Student: The target is subunit S of a type I restriction-modification system from Bacilli: MKIFFNIDNWEQRKLGELVHGFNYGLNAAATSFDGENKYLRITDIDDSSHEFIQDGVTSPETDLENADDYLLHEGDILFVRTGASVGKTYRYKYSDGKVYYAGFLIKASIKSEFDSEFVFQNTLTDRYNKFIKVISQRSGQPGVNAEEYRTFQILIPSFEEQNEIGRLLKKK

The starting minibinder is: MSALEFLKEFLKELIGMESGDVEEARVVIKDYAVNTPKSELEDLYEELKEEAEKASPFARKMIKILKEIIEER

Tutor: All structures and binding outcomes here are computed, not measured.

Student: The first variant has M1S, F10L and A25S. Binder M1 touches target G140, F10 rests against target T82 and F104, and A25 also meets F104. Are these mutations worth keeping?

Tutor: Yes, predicted binding improves, so this becomes the reference. S1 has no lasting contact, L10 lies against target P142, and S25 still meets F104. These contacts don't explain the gain.

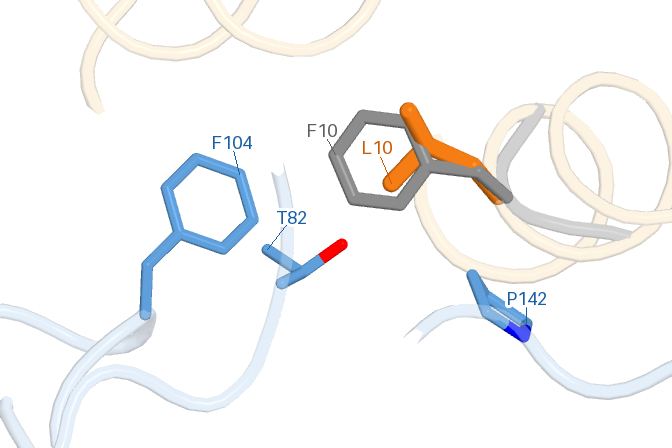
F10L near target T82, F104 and P142, with the old side chain gray, the new one orange and target residues blue. These views use one predicted model apiece and draw its polar contacts as dashes; the text follows the consensus of the predictions, so the two can differ.

Student: Next come S1M and M62A, at positions with no stable target contact. Would swapping the reference for this variant help?

Tutor: Yes, it is a predicted improvement and the new reference. M1 lies against target G140 and Q141, A62 makes no contact, and binder V27 now reaches target T43. Methionine's longer reach may help, though neither mutation is tested alone.

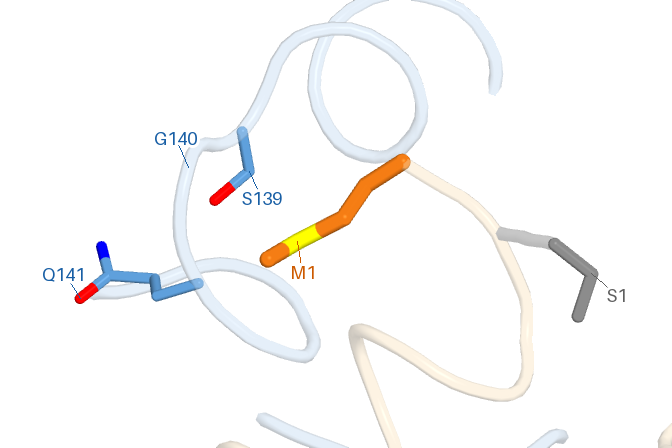
S1M near target S139, G140 and Q141, with the old binder overlaid on the new pose.

Student: Now D31Y and Y32H, in helix 2. D31 hydrogen-bonds to the backbone of target A84, and Y32 to target T82 and the G83 backbone. Stronger or weaker?

Tutor: Much weaker, the prediction suggests, with no reliable placement on the target. Tyrosine is far bulkier than aspartate and histidine is shorter than tyrosine, so both may miss those bonds.

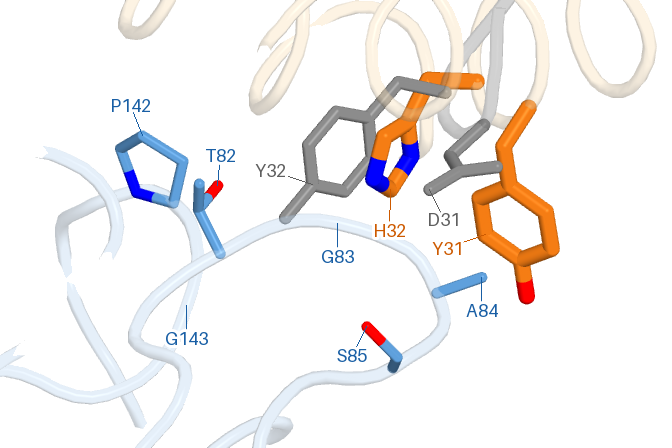
D31Y and Y32H near target T82, G83 and A84, overlaid on the earlier pose.

Student: What about D31Y with L14V and S19T? Binder L14 sits against target F104, and S19 hydrogen-bonds to the backbone of target N27. Worth adopting?

Tutor: No, predicted binding declines sharply. T19 keeps its bond, but V14 only grazes F104, and Y31 touches target G83 and A84 without the hydrogen bond. Binder Y32 gains a bond to the target G143 backbone, while E24 loses one to target T43. The losses probably add up.

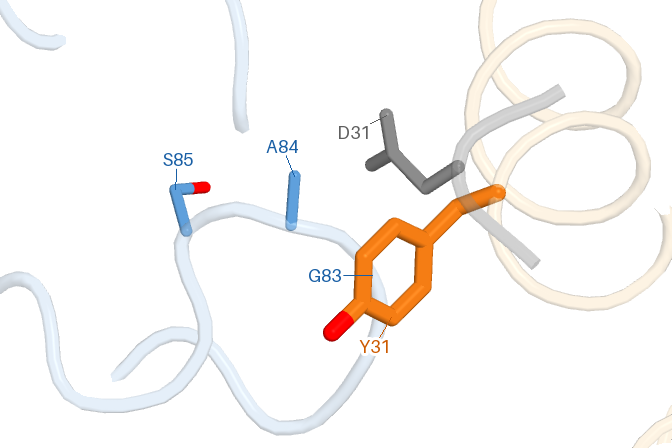
D31Y beside target G83, A84 and S85.

Student: Take L10I and D31K. L10 now only brushes target T82, F104 and P142, and D31 has its A84 bond. Would this improve on the reference?

Tutor: No, it is a large predicted setback, and the binder finds no dependable pose. Lysine cannot accept a backbone hydrogen bond as aspartate can, which may matter, but isoleucine could share the blame.

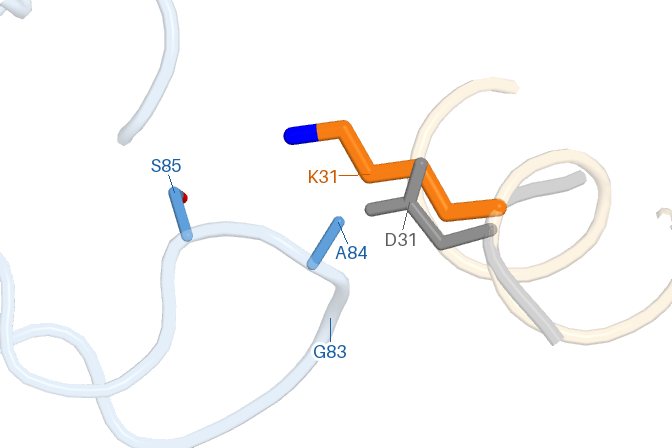
D31K near target G83, A84 and S85, overlaid on the earlier pose.

Student: Do V27P and Y32N make a stronger or weaker candidate? V27 contacts target T43, while Y32 bonds to target T82 and G83 and leans on P142.

Tutor: Far weaker by prediction, with the binding mode uncertain. Proline probably distorts helix 2, and asparagine lacks tyrosine's reach and ring.

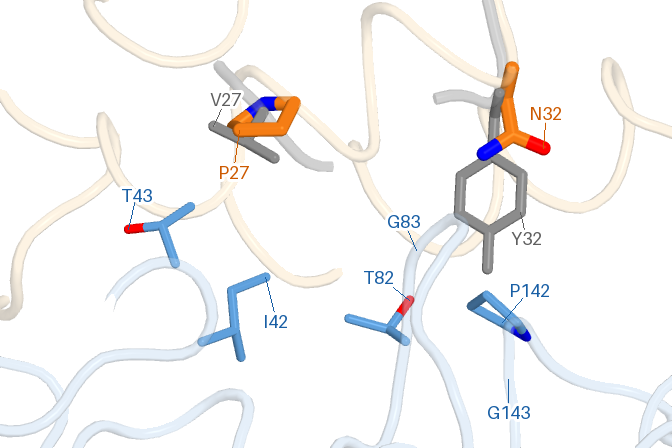
V27P and Y32N near target T43, T82 and P142, overlaid on the earlier pose.

Student: Are L10K and L14F worth keeping? In helix 1, L10 skims target F104, and L14 rests on it.

Tutor: No, modelled binding falls steeply, and no trustworthy complex emerges. Lysine brings charge to a greasy patch, and phenylalanine at 14 may crowd it.

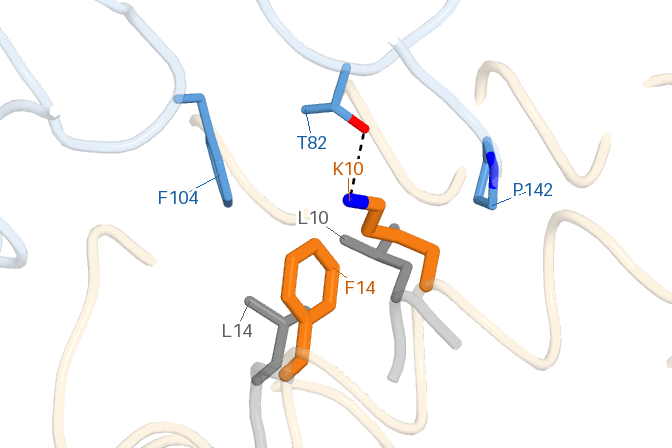
L10K and L14F with target T82, F104 and P142.

Student: Suppose S19D and Y32L replace the residues bonding to target N27, T82 and G83. Is that an upgrade?

Tutor: No, a major setback is predicted. D19 makes only glancing contacts, L32 keeps just target P142, and binder V28 loses target G83. Leucine has no hydroxyl, so the missing bonds at 32 are a likely contributor.

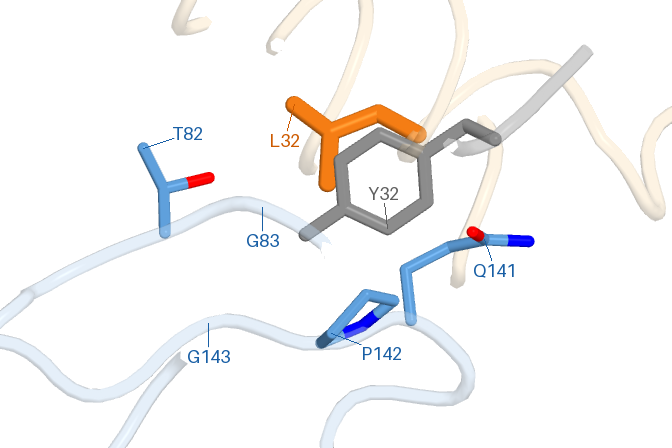
Y32L near target T82, G83 and P142.

Student: Next are F6Q and P37S. F6, in helix 1, touches target Q141 and P142, while loop residue P37 has no steady partner. Stronger or weaker?

Tutor: Stronger in the prediction, and this becomes the reference. Q6 retains only P142, and S37 stays off the target. The contacts offer no explanation, but a ring at 6 seems dispensable.

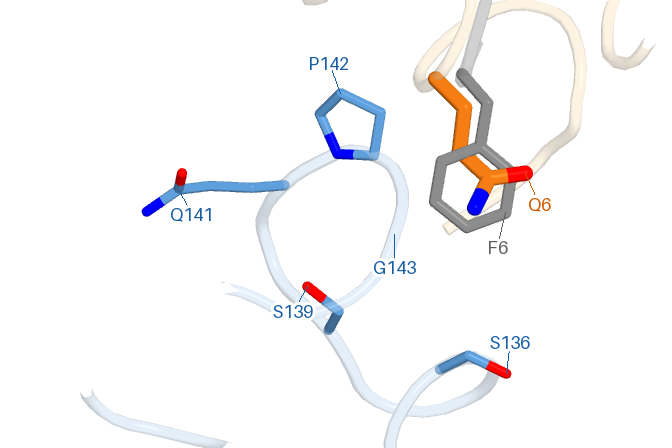
F6Q near target S139, Q141 and P142.

Student: Would L10V and E23D be worth adopting? L10 has its light contacts, and E23 forms a salt bridge with target R41.

Tutor: Not especially; predicted binding barely changes, so the reference stays. V10 meets target P142, the shorter D23 hardly reaches R41, and binder E24 loses packing against target T43. That salt bridge appears expendable.

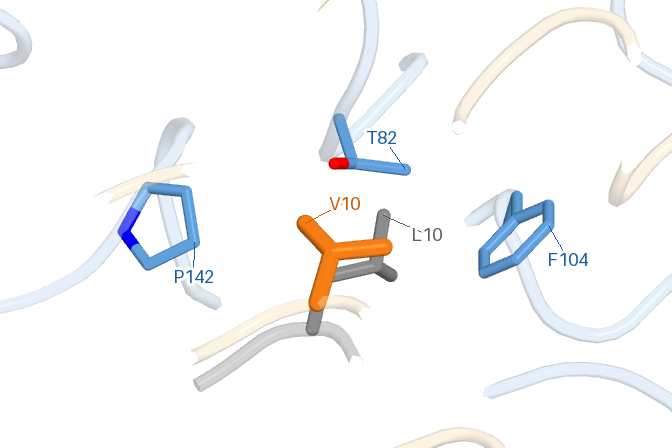
L10V near target T82, F104 and P142.

Student: Now E23D comes with M1R and P57E. M1 lies on target G140 and Q141, and P57 has no regular contact. Would swapping help?

Tutor: No, it is a lateral move in the prediction. R1 hydrogen-bonds to the backbone of target S139 and G140, D23 again gives up the salt bridge, and E57 has no partner. Bonds from a mobile chain end may be worth little.

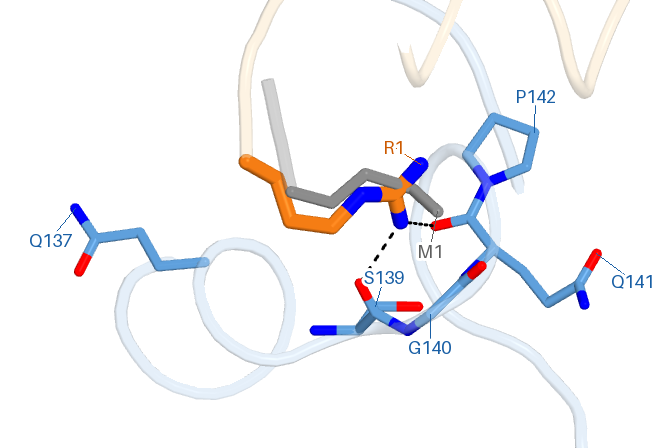
M1R near target S139, G140 and Q141.

Student: How about G20A and E24K? G20 grazes target N27 to A29. E24 sits against target R41 and F104 and hydrogen-bonds to the I42 and T43 backbone and the T43 side chain. Stronger or weaker?

Tutor: Much weaker as modelled, without a credible pose. Lysine puts positive charge beside R41 and cannot accept those bonds, a plausible cause, though alanine might also strain the binder's loop.

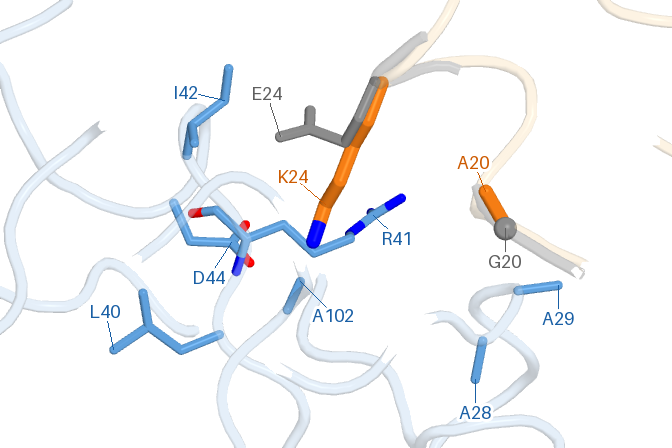
E24K and G20A near target A28, R41 and I42, overlaid on the earlier pose.

Student: Are E24Q, V27A and V28I worth keeping? Besides E24's network, V27 touches target T43, and V28 nestles against target T82, G83 and F104.

Tutor: No, predicted binding declines. Q24 preserves the hydrogen bonds and I28 the same partners, but A27 loses T43. The cost could lie there, in the lost charge near target R41, or in extra bulk at 28.

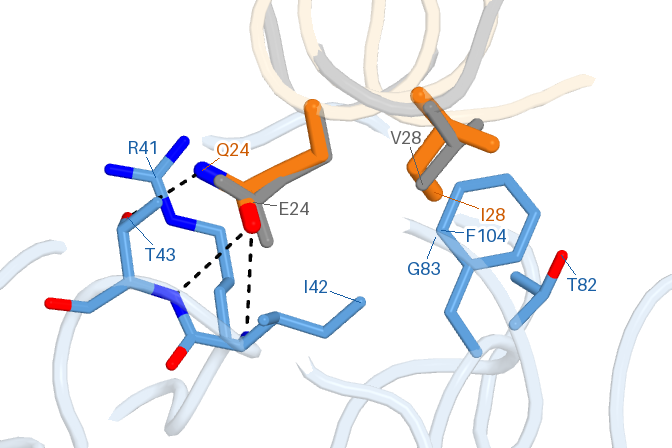
E24Q and V28I near target R41, T43 and F104.

Student: Then E9A, E13M and V28Y. E9 touches target P142, E13 forms a salt bridge with target R81, and V28 sits against target F104. An improvement on the reference?

Tutor: No, a severe predicted setback, with no convincing placement. Methionine cannot make the salt bridge, and tyrosine may be too big for valine's space.

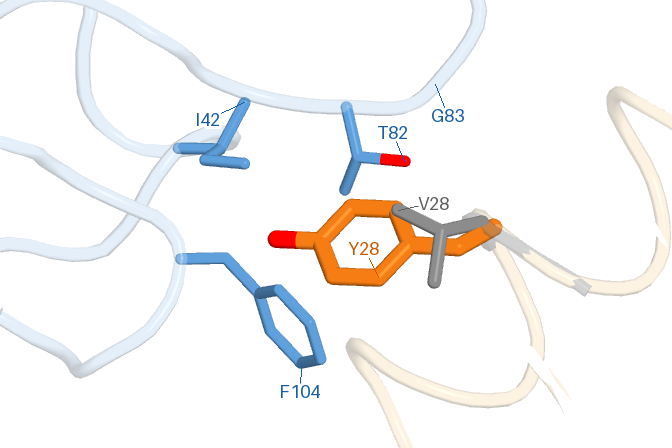
V28Y near target T82, G83 and F104.

Student: What of S19Q and Y32S? S19 bonds to target N27, and Y32 to target T82, G83 and now G143. Stronger or weaker?

Tutor: Far weaker, the model indicates. Q19 only skims N27, S32 has no stable contact, and binder E24 loses packing against target T43. Serine has a hydroxyl but is presumably too short to deliver it.

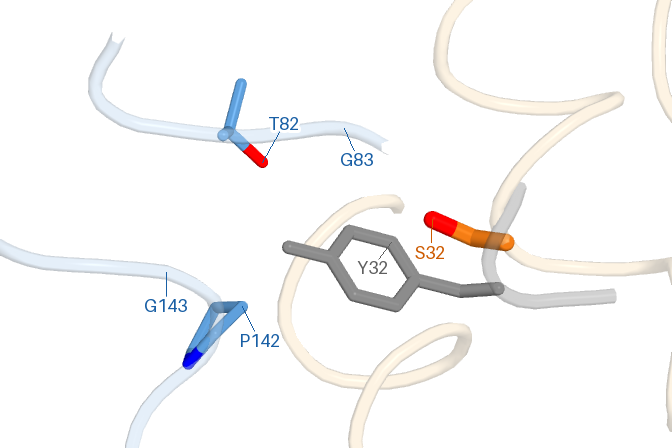
Y32S near target T82, G83 and P142.

Student: Would S19F with Y32L, replacing those same bonding residues, be worth adopting?

Tutor: No, computed binding declines. F19 merely brushes target N27, L32 brushes target T82 and G83, and binder Q6 loses target P142. Hydrophobic bulk apparently cannot stand in for the lost bonds.

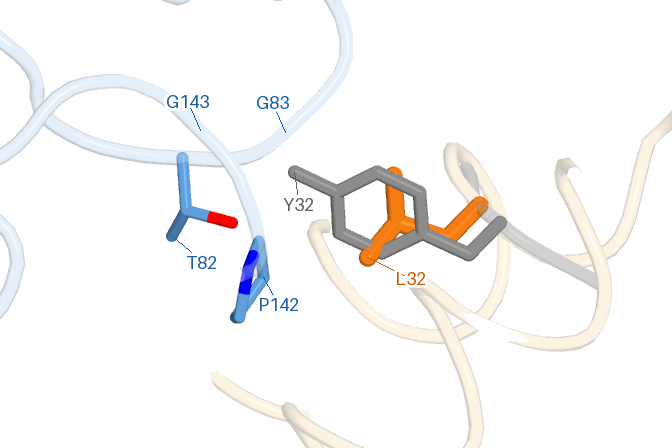
Y32L beside target T82, G83 and G143.

Student: Consider M1R and P57E without E23D, again replacing the methionine on target G140 and Q141 and a proline without contacts. Would this beat the reference?

Tutor: No, it is predicted to be about level. R1 bonds to the backbone of target Q137 and S139, and E57 remains unpartnered. So E23D was probably not masking a gain earlier.

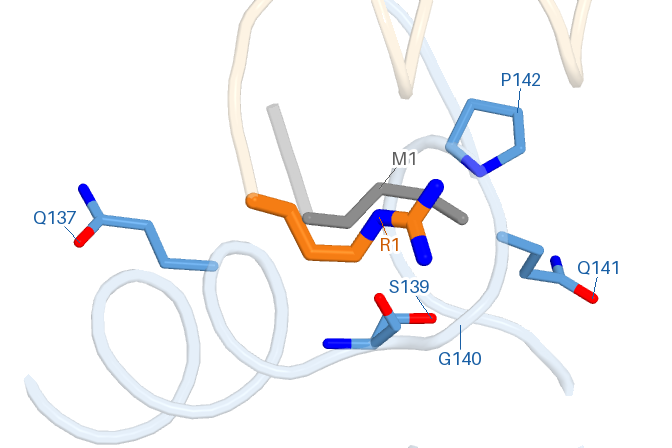
M1R near target Q137, S139 and G140.

Student: Take L10F, S19N and T36V. L10 brushes target T82, F104 and P142, S19 bonds to target N27, and T36 has no consistent contact. Stronger or weaker?

Tutor: Stronger by prediction, so it is carried forward. F10 settles against T82 and F104, N19 loses the bond, and V36 stays off the target. The ring may fit well, but removing it also accompanied a gain in the first variant, so it cannot take sole credit.

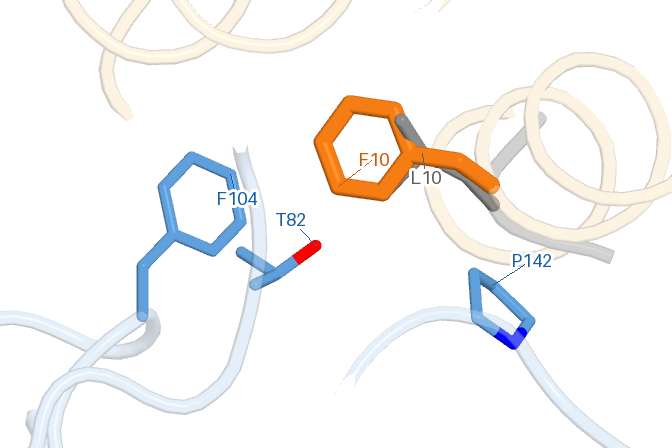
L10F near target T82, F104 and P142.

Student: Which design is best overall?

Tutor: That last variant, with a confidently modelled interface and far better predicted binding than the start: MSALEQLKEFLKELIGMENGDVEESRVVIKDYAVNVSKSELEDLYEELKEEAEKASPFARKAIKILKEIIEER

It carries F6Q, S19N, A25S, T36V, P37S and M62A, with M1 and F10 restored.

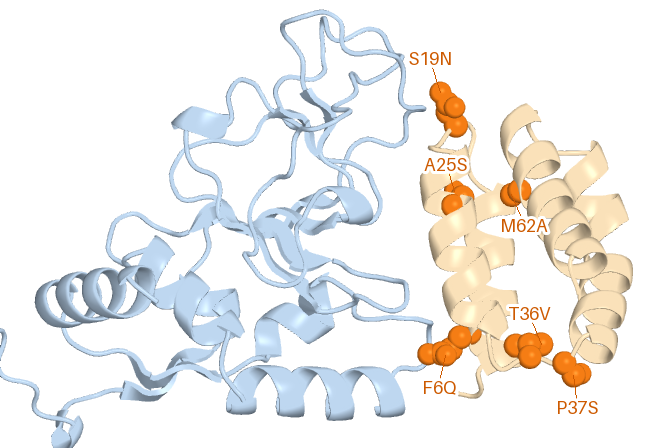
The final complex, with the target pale blue, the binder pale orange and side chains differing from the start as orange spheres.

Student: What does this target want from a binder?

Tutor: The predictions favor keeping helix 2's hydrogen bonds: E24 to target I42 and T43, D31 to target A84, and Y32 to target T82 and G83. Every variant changing one of these fares worse, though always alongside other mutations. They also favor hydrophobic side chains around target F104, with leucine at 14, compact valine at 28 and some latitude at 10, plus V27 against target T43. Acidic E13 and D21 pair with target R81 and R41 in the best design.

Binder positions 1, 6 and 23 look more forgiving, and 19 can do without its hydrogen bond. The predictions argue against lysine at 10, 24 or 31, proline in helix 2, large rings at 14, 28 or 31, and shorter replacements for Y32.